# Substitutions in a minibinder against an SDR family oxidoreductase

The target is an SDR family oxidoreductase from an Oscillospiraceae bacterium.

Target sequence: MSEAEKATLVVGADSDMGSEIIKGLSGVVIAHYCMYEEKLADLSGDGRKIVAVKGDLSSVEGINAFIGEVSSLGFEIDKLVHLPAAPAAPARFRDFDEARFSRDFNISLMSAALICKAFLPAMAKRKFGRVVFMLTSYNIGVPPKFLTNYVVCKYALEGLMKSLAAEYASKGITVNGTAPSMAETKFLSTLPGLSIEQNANANPTGRNATPADIAPTVLHLLSDNNEYITGAVVPITGGSAF

Starting binder sequence: MRLTLIYDEDADEFYLFDENAPFVRMTREQFEEFAAANADDPDIAELVARVRADGIGEVEYRR

The predicted pose of the binder on its target:
Amino acid sequence: MSEAEKATLVVGADSDMGSEIIKGLSGVVIAHYCMYEEKLADLSGDGRKIVAVKGDLSSVEGINAFIGEVSSLGFEIDKLVHLPAAPAAPARFRDFDEARFSRDFNISLMSAALICKAFLPAMAKRKFGRVVFMLTSYNIGVPPKFLTNYVVCKYALEGLMKSLAAEYASKGITVNGTAPSMAETKFLSTLPGLSIEQNANANPTGRNATPADIAPTVLHLLSDNNEYITGAVVPITGGSAF
Amino acid sequence: MRLTLIYDEDADEFYLFDENAPFVRMTREQFEEFAAANADDPDIAELVARVRADGIGEVEYRR
Repeated sequence: MSEAEKATLVVGADSDMGSEIIKGLSGVVIAHYCMYEEKLADLSGDGRKIVAVKGDLSSVEGINAFIGEVSSLGFEIDKLVHLPAAPAAPARFRDFDEARFSRDFNISLMSAALICKAFLPAMAKRKFGRVVFMLTSYNIGVPPKFLTNYVVCKYALEGLMKSLAAEYASKGITVNGTAPSMAETKFLSTLPGLSIEQNANANPTGRNATPADIAPTVLHLLSDNNEYITGAVVPITGGSAF
Repeated sequence: MRLTLIYDEDADEFYLFDENAPFVRMTREQFEEFAAANADDPDIAELVARVRADGIGEVEYRR
């Protein structure tokens, strides 16, 4: 009797952060993408097989279609990384847009809830699972102005993470989040006359975070060896927030 | 790349966001330098015009 092949599900894999995490994984990786399938190119090889699955996470219908497609592949999902955030929707609060918030909420949080609902029960039955959510250090202390959707969705995602950690701790599952500081602003630094250097100097290290600063912690939290860290928010900030 | 520029009238400061949530906070003087340095870029010029008129501007930046 053959056992189903195990896989790691990486949601939001079509990003620099997704690529960096996947490079440290082995075995079958189910990689969710929405718009940038090309970012998954060349990630197969050396003991890693990429199974790319497209999904539009902006609606419950799109989330459910994605879950159905992943389920149909027949893998046992024992590790889950949830990376999606809606593109930032900076706004003054007086310009709050309910429809844009609903879209952001679906991409960031409802997707996490429904994907976990679909796959954590089987992890619990097998008494093994590793789940990591991408959070933000913006929610450590006073958050930035004008990022209501992003801040609210990341707090909600932290709440989901802790709730699942508590419920599934006795079932061989760890559920954690990483909270990185402001990422490298490569694009903004290409604009003439912009003083990017001041933002980097606010960090004690003199620079902003890169995917390479973040991925090793994500990979450790996902590892079989992580039997005891659960419900944790791990700041990855170079000392700029804790 | 979607860029958003927001005027914080209470602080007399400007916030420039890229779509992934990083941002730069500028004094009015730094904003005026930025605007001048990008006067010939039609996407940035539109963004600047919108924030001056409405306190907020958003454009899809094209290289």

All structures and binding outcomes here are computer predictions, not measurements.

## The binder's sheet and chain ends

Problem: Is F17E/E19K likely to hurt the interaction with the target?

Solution: Yes, predicted binding falls sharply, and the mutant cannot be placed reliably on the target. In the starting binder, Phe17 on strand 2 rests against target Pro90, Phe146 and Leu147, while loop residue Glu19 shares a backbone hydrogen bond with target Ala88. Putting a charge into that nonpolar patch is a plausible cause, though the two substitutions are not separated. The starting design remains the current lead.

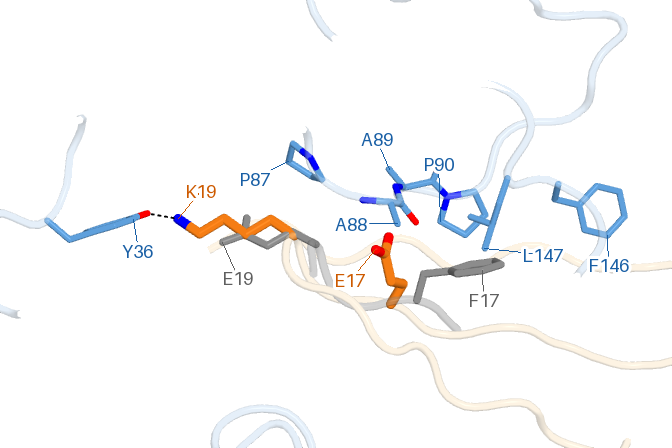
F17E/E19K near target Ala88, Pro90, Phe146 and Leu147, with old side chains gray, new ones orange and target residues blue. Each close-up shows one of several predicted models, with close polar atoms joined by dashes; some don't hold up in repeat predictions, and the text doesn't count them.

Problem: With I6Y/D8Q/A37M, would the binder hold the target more firmly?

Solution: No, it is predicted to hold far less firmly, and no dependable bound structure emerges. On the current lead's first strand, Ile6 contacts target Pro90, Ala91 and Phe146, and Asp8 touches the same phenylalanine and forms a salt bridge with target Lys145. Binder Ala37, on helix 1, meets target Pro192. Extra bulk at positions 6 and 37 and the missing charge at 8 could each contribute.

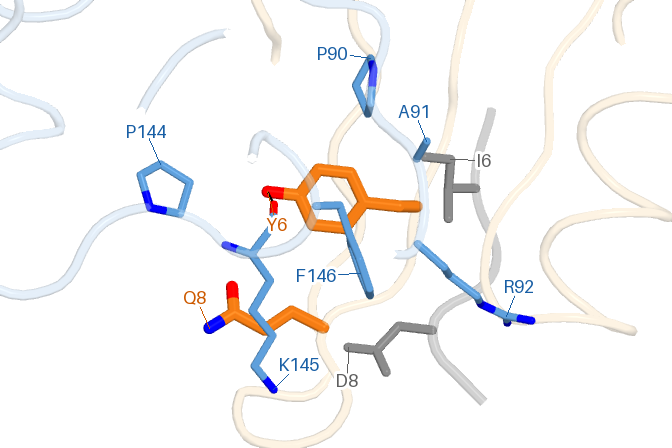
I6Y/D8Q beside target Pro90, Ala91, Lys145 and Phe146.

Problem: Would you keep the Y61M mutant or drop it?

Solution: Keep it; predicted binding improves, and it becomes the current lead. Methionine on binder strand 4 lies against target Phe187, as tyrosine does. Elsewhere, binder Pro22, Phe34 and Ile44 gain contacts with target Ala183, Gly193 and Leu191, respectively. A flexible side chain may let the binder settle differently, although its local partner is unchanged.

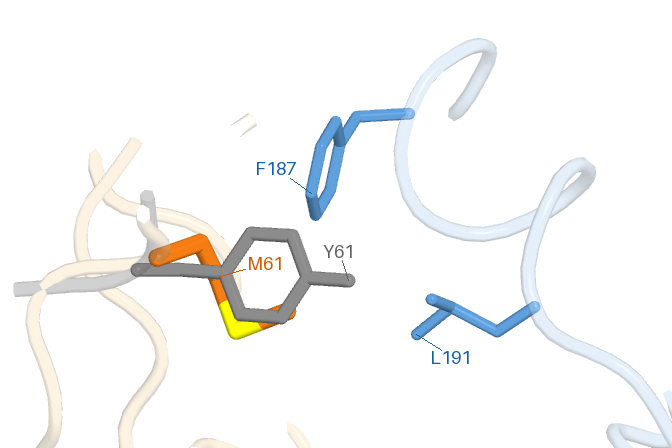
Y61M with target Phe187 and Leu191.

Problem: Could you tell me whether M1V/I6F is likely to harm the interaction?

Solution: Yes, the predicted harm is large. Both strand 1 positions keep their partners: Val1 touches target Phe187, and Phe6 touches target Pro90, Ala91 and Phe146. Around them, binder Phe17 loses target Phe146, and target Arg92 trades its hydrogen bond to binder Asp54 for salt bridges with binder Asp8 and Asp10. Both mutants with a ring at position 6 fare badly, suggesting crowding, but neither isolates that substitution.

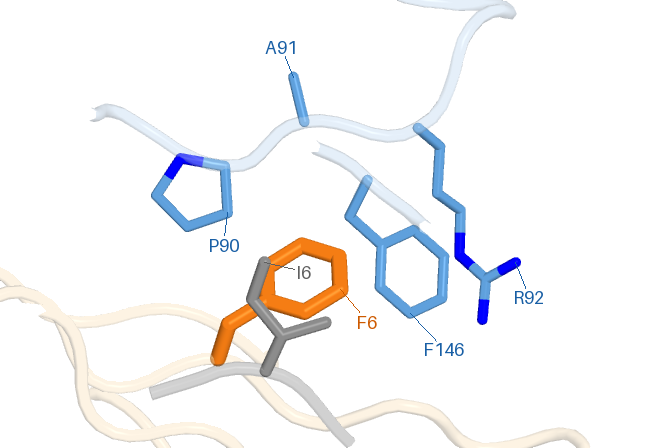
I6F among target Pro90, Ala91, Arg92 and Phe146.

Problem: Would R25N/R63M give the binder a firmer grip?

Solution: No, the modelled grip is weaker. Binder position 25, on strand 3, only grazes the target, at Gln198 as arginine and at Asn199 as asparagine. The binder's terminal residue 63 meets target Phe187 either way. Some packing disappears elsewhere, including that of binder Phe23 against target Met182, but the substituted residues' own contacts offer little explanation.

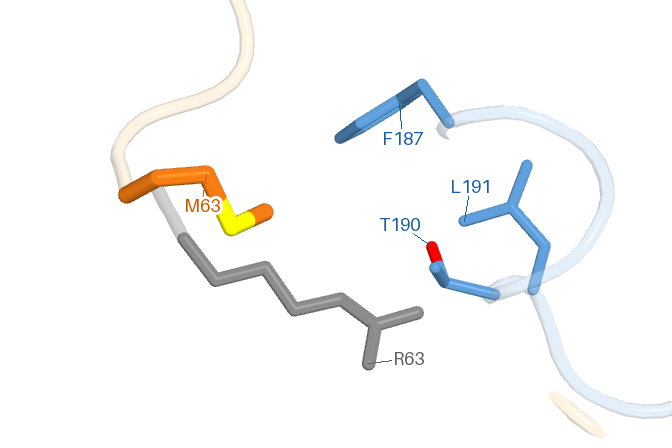
R63M near target Phe187, Thr190 and Leu191.

## The binder's third strand and first helix

Problem: Should the F23H mutant be kept or dropped?

Solution: Drop it; predicted binding suffers. Binder Phe23 nestles against target Tyr138, Pro144 and Met182. Histidine retains only the proline among these, and adds a backbone hydrogen bond to target Asn199. Its smaller, more polar ring probably covers this largely nonpolar surface less well.

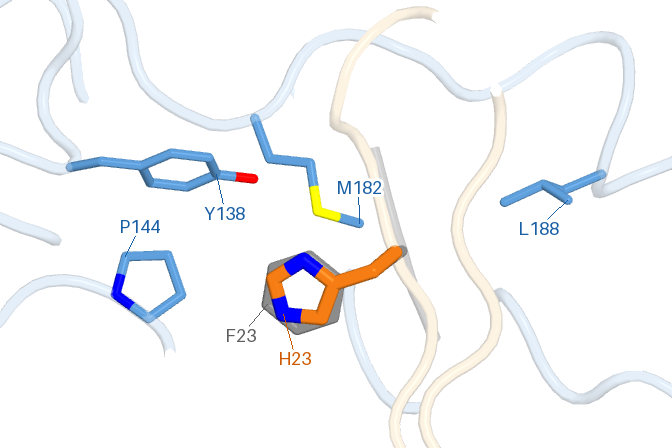
F23H facing target Tyr138, Pro144 and Met182.

Problem: Is F23Y/E33L likely to weaken the interaction?

Solution: No, it is predicted to stay about the same, so the current lead stands. Binder Tyr23 preserves the contacts with target Tyr138, Pro144 and Met182 and gains a backbone hydrogen bond to target Asn199, suggesting that either large ring suits this site. On binder helix 1, Glu33 only skims target Gly193, and leucine there finds no lasting partner.

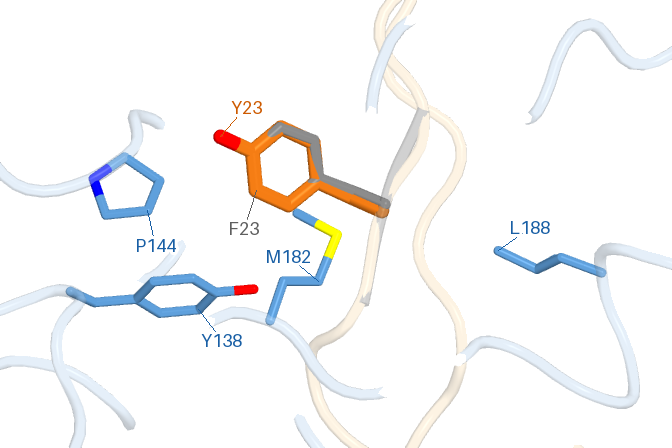
F23Y with target Tyr138, Pro144 and Met182.

Problem: If the binder carried F34K/R63L, would it hold on more firmly?

Solution: No, less firmly, according to the prediction. Binder Phe34 on helix 1 covers target Leu191, Gly193 and Leu194. Lysine keeps the latter two and hydrogen bonds to the glycine's backbone, but gives up Leu191. Binder Met26 also loses target Leu194, and Leu63 lacks the arginine's contact with target Phe187. A charged side chain may suit these leucines poorly, though either substitution could be responsible.

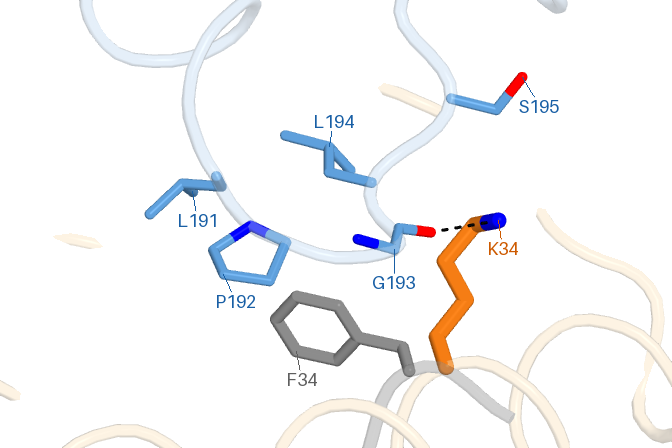
F34K beside target Leu191, Gly193 and Leu194.

Problem: Would you keep Q30Y or drop it?

Solution: Either way; computed binding hardly shifts, and the current lead retains Gln30. This helix 1 glutamine hydrogen bonds to target Gln198. Tyrosine instead leans on target Leu194 and Gln198 and hydrogen bonds to the backbone of target Ser195. The exchange appears roughly even.

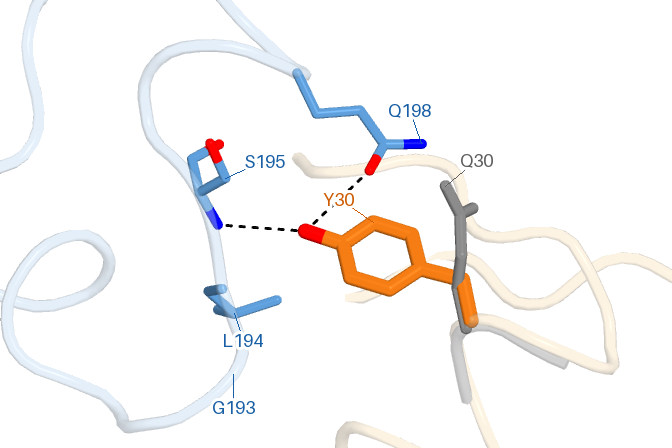
Q30Y near target Leu194, Ser195 and Gln198.

## The binder's second strand and its surroundings

Problem: Is Y15W/F23Y likely to hurt the interaction?

Solution: No, it is predicted to help, and both substitutions join Met61 in the current lead. Binder Tyr15 on strand 2 reaches only target Phe146, whereas tryptophan spans target Pro144, Lys145 and Phe146. Binder Tyr23 keeps the phenylalanine's packing partners. The broader indole ring is the likelier source of the gain, since the earlier mutant containing F23Y is neutral.

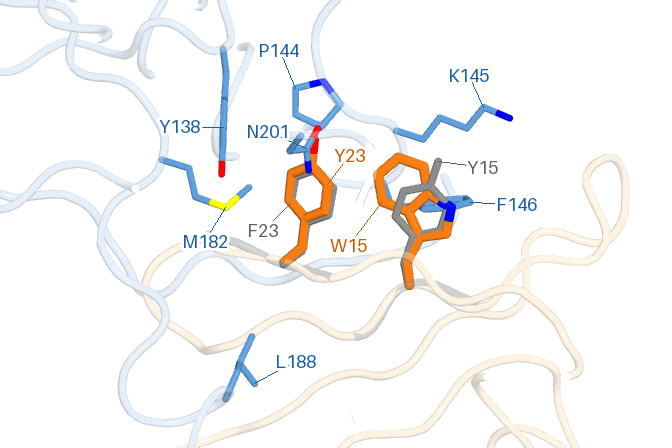
Y15W/F23Y with target Tyr138, Pro144, Lys145, Phe146 and Met182.

Problem: With L16F/Q30H/R63A, would the binder cling more tightly?

Solution: No, it is expected to cling less tightly. Binder Leu16 sits against target Leu188 and Leu194, and phenylalanine extends that contact to Leu191. However, binder His30 touches target Gln198 without the glutamine's hydrogen bond, and Ala63 no longer reaches target Phe187. The cost cannot be assigned to one substitution, but the added packing is not enough to lift the mutant.

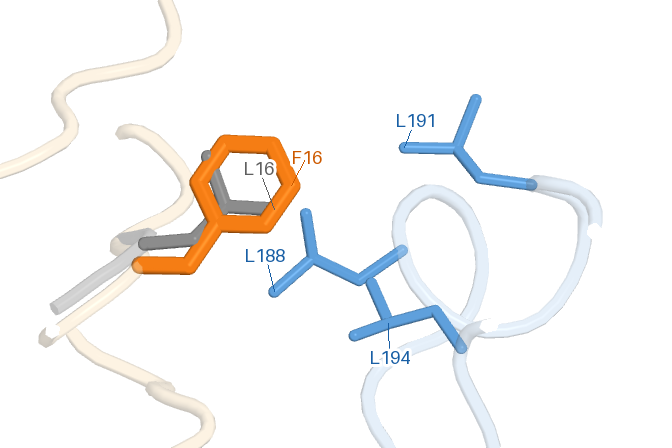
L16F among target Leu188, Leu191 and Leu194.

Problem: Is M1D/L16R/F17N a mutant to keep or to drop?

Solution: Drop it; predicted binding suffers greatly, leaving no trustworthy model of the complex. In the current lead, Met1 meets target Phe187, Leu16 meets target Leu188 and Leu194, and Phe17 meets target Pro90, Phe146 and Leu147. All three become charged or polar. Such groups are costly to strip of water, and these nonpolar partners probably offer little in return.

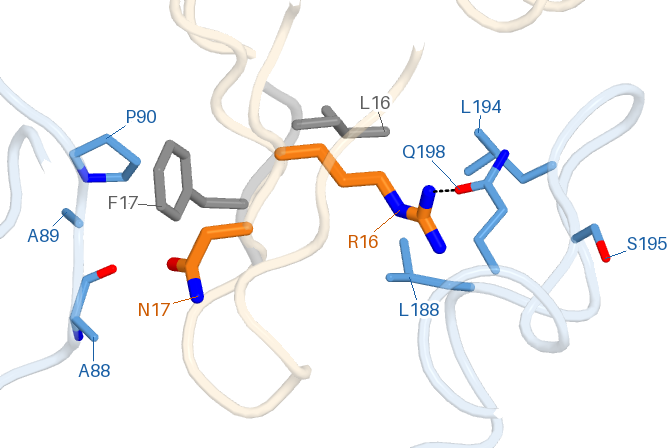
L16R/F17N near target Pro90, Leu188 and Leu194.

Problem: Can you say whether W15Y is likely to harm the interaction?

Solution: Yes, it weakens predicted binding, so Trp15 stays. Returning to tyrosine preserves the contact with target Phe146 but surrenders target Pro144 and Lys145. Because binder Tyr23 remains in place, this mutant isolates the benefit of tryptophan, which plausibly comes from covering more of the target loop.

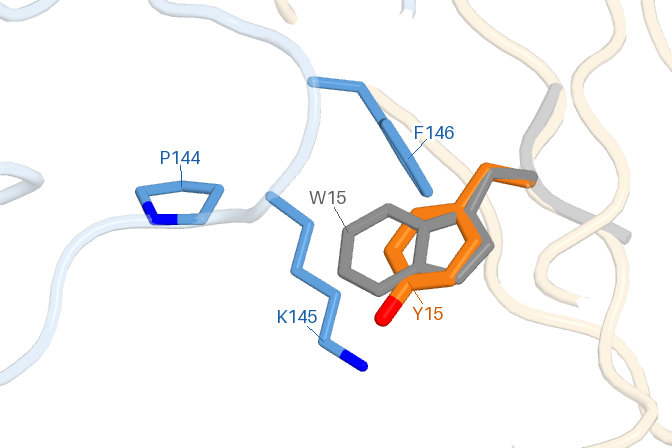
W15Y against target Pro144, Lys145 and Phe146.

## The binder's third strand and C-terminal segment

Problem: Would a binder with R25H/G55L hold the target more firmly?

Solution: No, its computed hold is looser. Binder position 25 swaps a glancing contact with target Asn199 for one with Gln198, while loop position 55 merely brushes target Arg92 before and after. Neighbouring binder Asp54 loses its backbone hydrogen bond to that arginine. Replacing glycine may restrict the loop's shape, though an effect of R25H cannot be excluded.

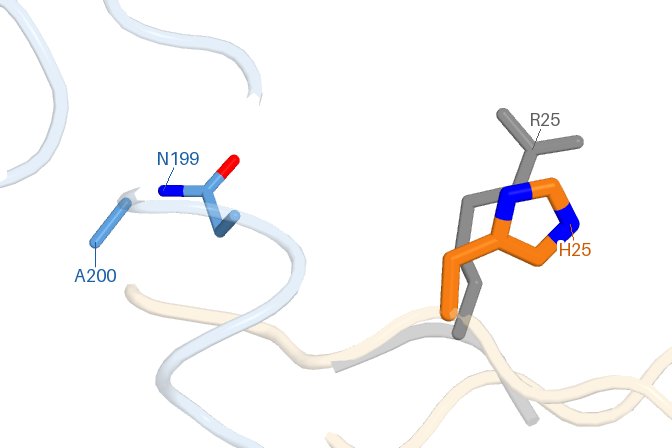
R25H beside target Asn199 and Ala200.

Problem: Would you keep or drop P22A/M61H/R63G?

Solution: Keep it; modelled binding improves, and all three substitutions enter the current lead. On binder strand 3, Ala22 retains the proline's contact with target Met182 but not with Thr185. Binder His61 takes over from methionine against target Phe187, while Gly63 lets go of that ring. These contacts do not explain the gain. Alanine generally fits a strand more easily than proline, but no mutant tests that substitution alone.

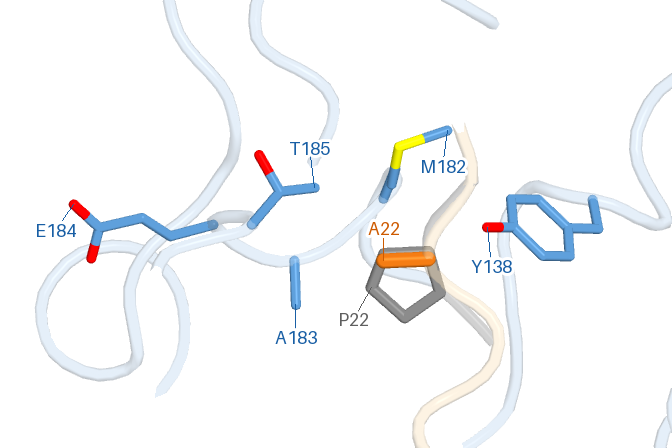
P22A near target Tyr138, Met182 and Thr185.

Problem: Is A21I likely to hurt the interaction?

Solution: Yes, predicted binding declines, and the current lead keeps alanine. Binder Ala21 on strand 3 touches target Tyr150 and makes a backbone hydrogen bond to target Tyr138. Isoleucine preserves both and also presses against target Ala88, Tyr138 and Leu147. The extra contacts bring no net benefit, perhaps because a branched side chain strains a site that alanine already fills.

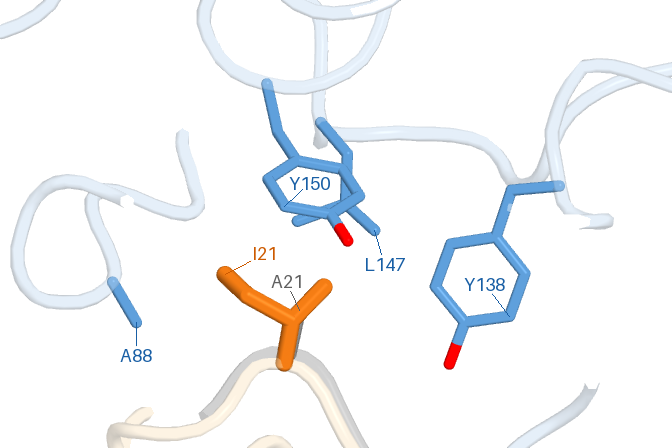
A21I among target Ala88, Tyr138, Leu147 and Tyr150.

## The whole interface

The best design carries Y15W/P22A/F23Y/Y61H/R63G relative to the start, and its predicted binding is far better.

Final binder sequence: MRLTLIYDEDADEFWLFDENAAYVRMTREQFEEFAAANADDPDIAELVARVRADGIGEVEHRG

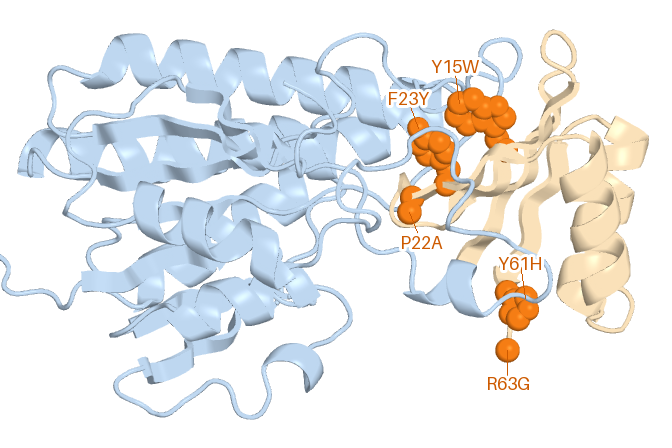
The final complex, with the target pale blue, the binder pale orange and side chains that differ from the start as orange spheres.

The predictions favor a largely nonpolar binder face. Binder Ile6 and Phe17 cover the target patch around Pro90 and Phe146, while binder Leu16 and Phe34 cover target Leu188, Leu191 and Leu194. Single substitutions give the clearest preferences: tryptophan over tyrosine at binder position 15, a small residue at 21, and phenylalanine over histidine at 23, where tyrosine also serves. Against target Phe187, methionine at binder position 61 is favored over tyrosine, and histidine works in combination with other changes. The best design also retains the salt bridge from binder Asp8 to target Lys145 and the backbone hydrogen bond from binder Asp54 to target Arg92.

The predictions argue against charged or polar residues at binder positions 16, 17 and 34, and against aromatic rings at 6, although that evidence comes from combined substitutions. They do not reward bulk for its own sake: a larger side chain helps at 15, makes little difference at 30 and hurts at 21.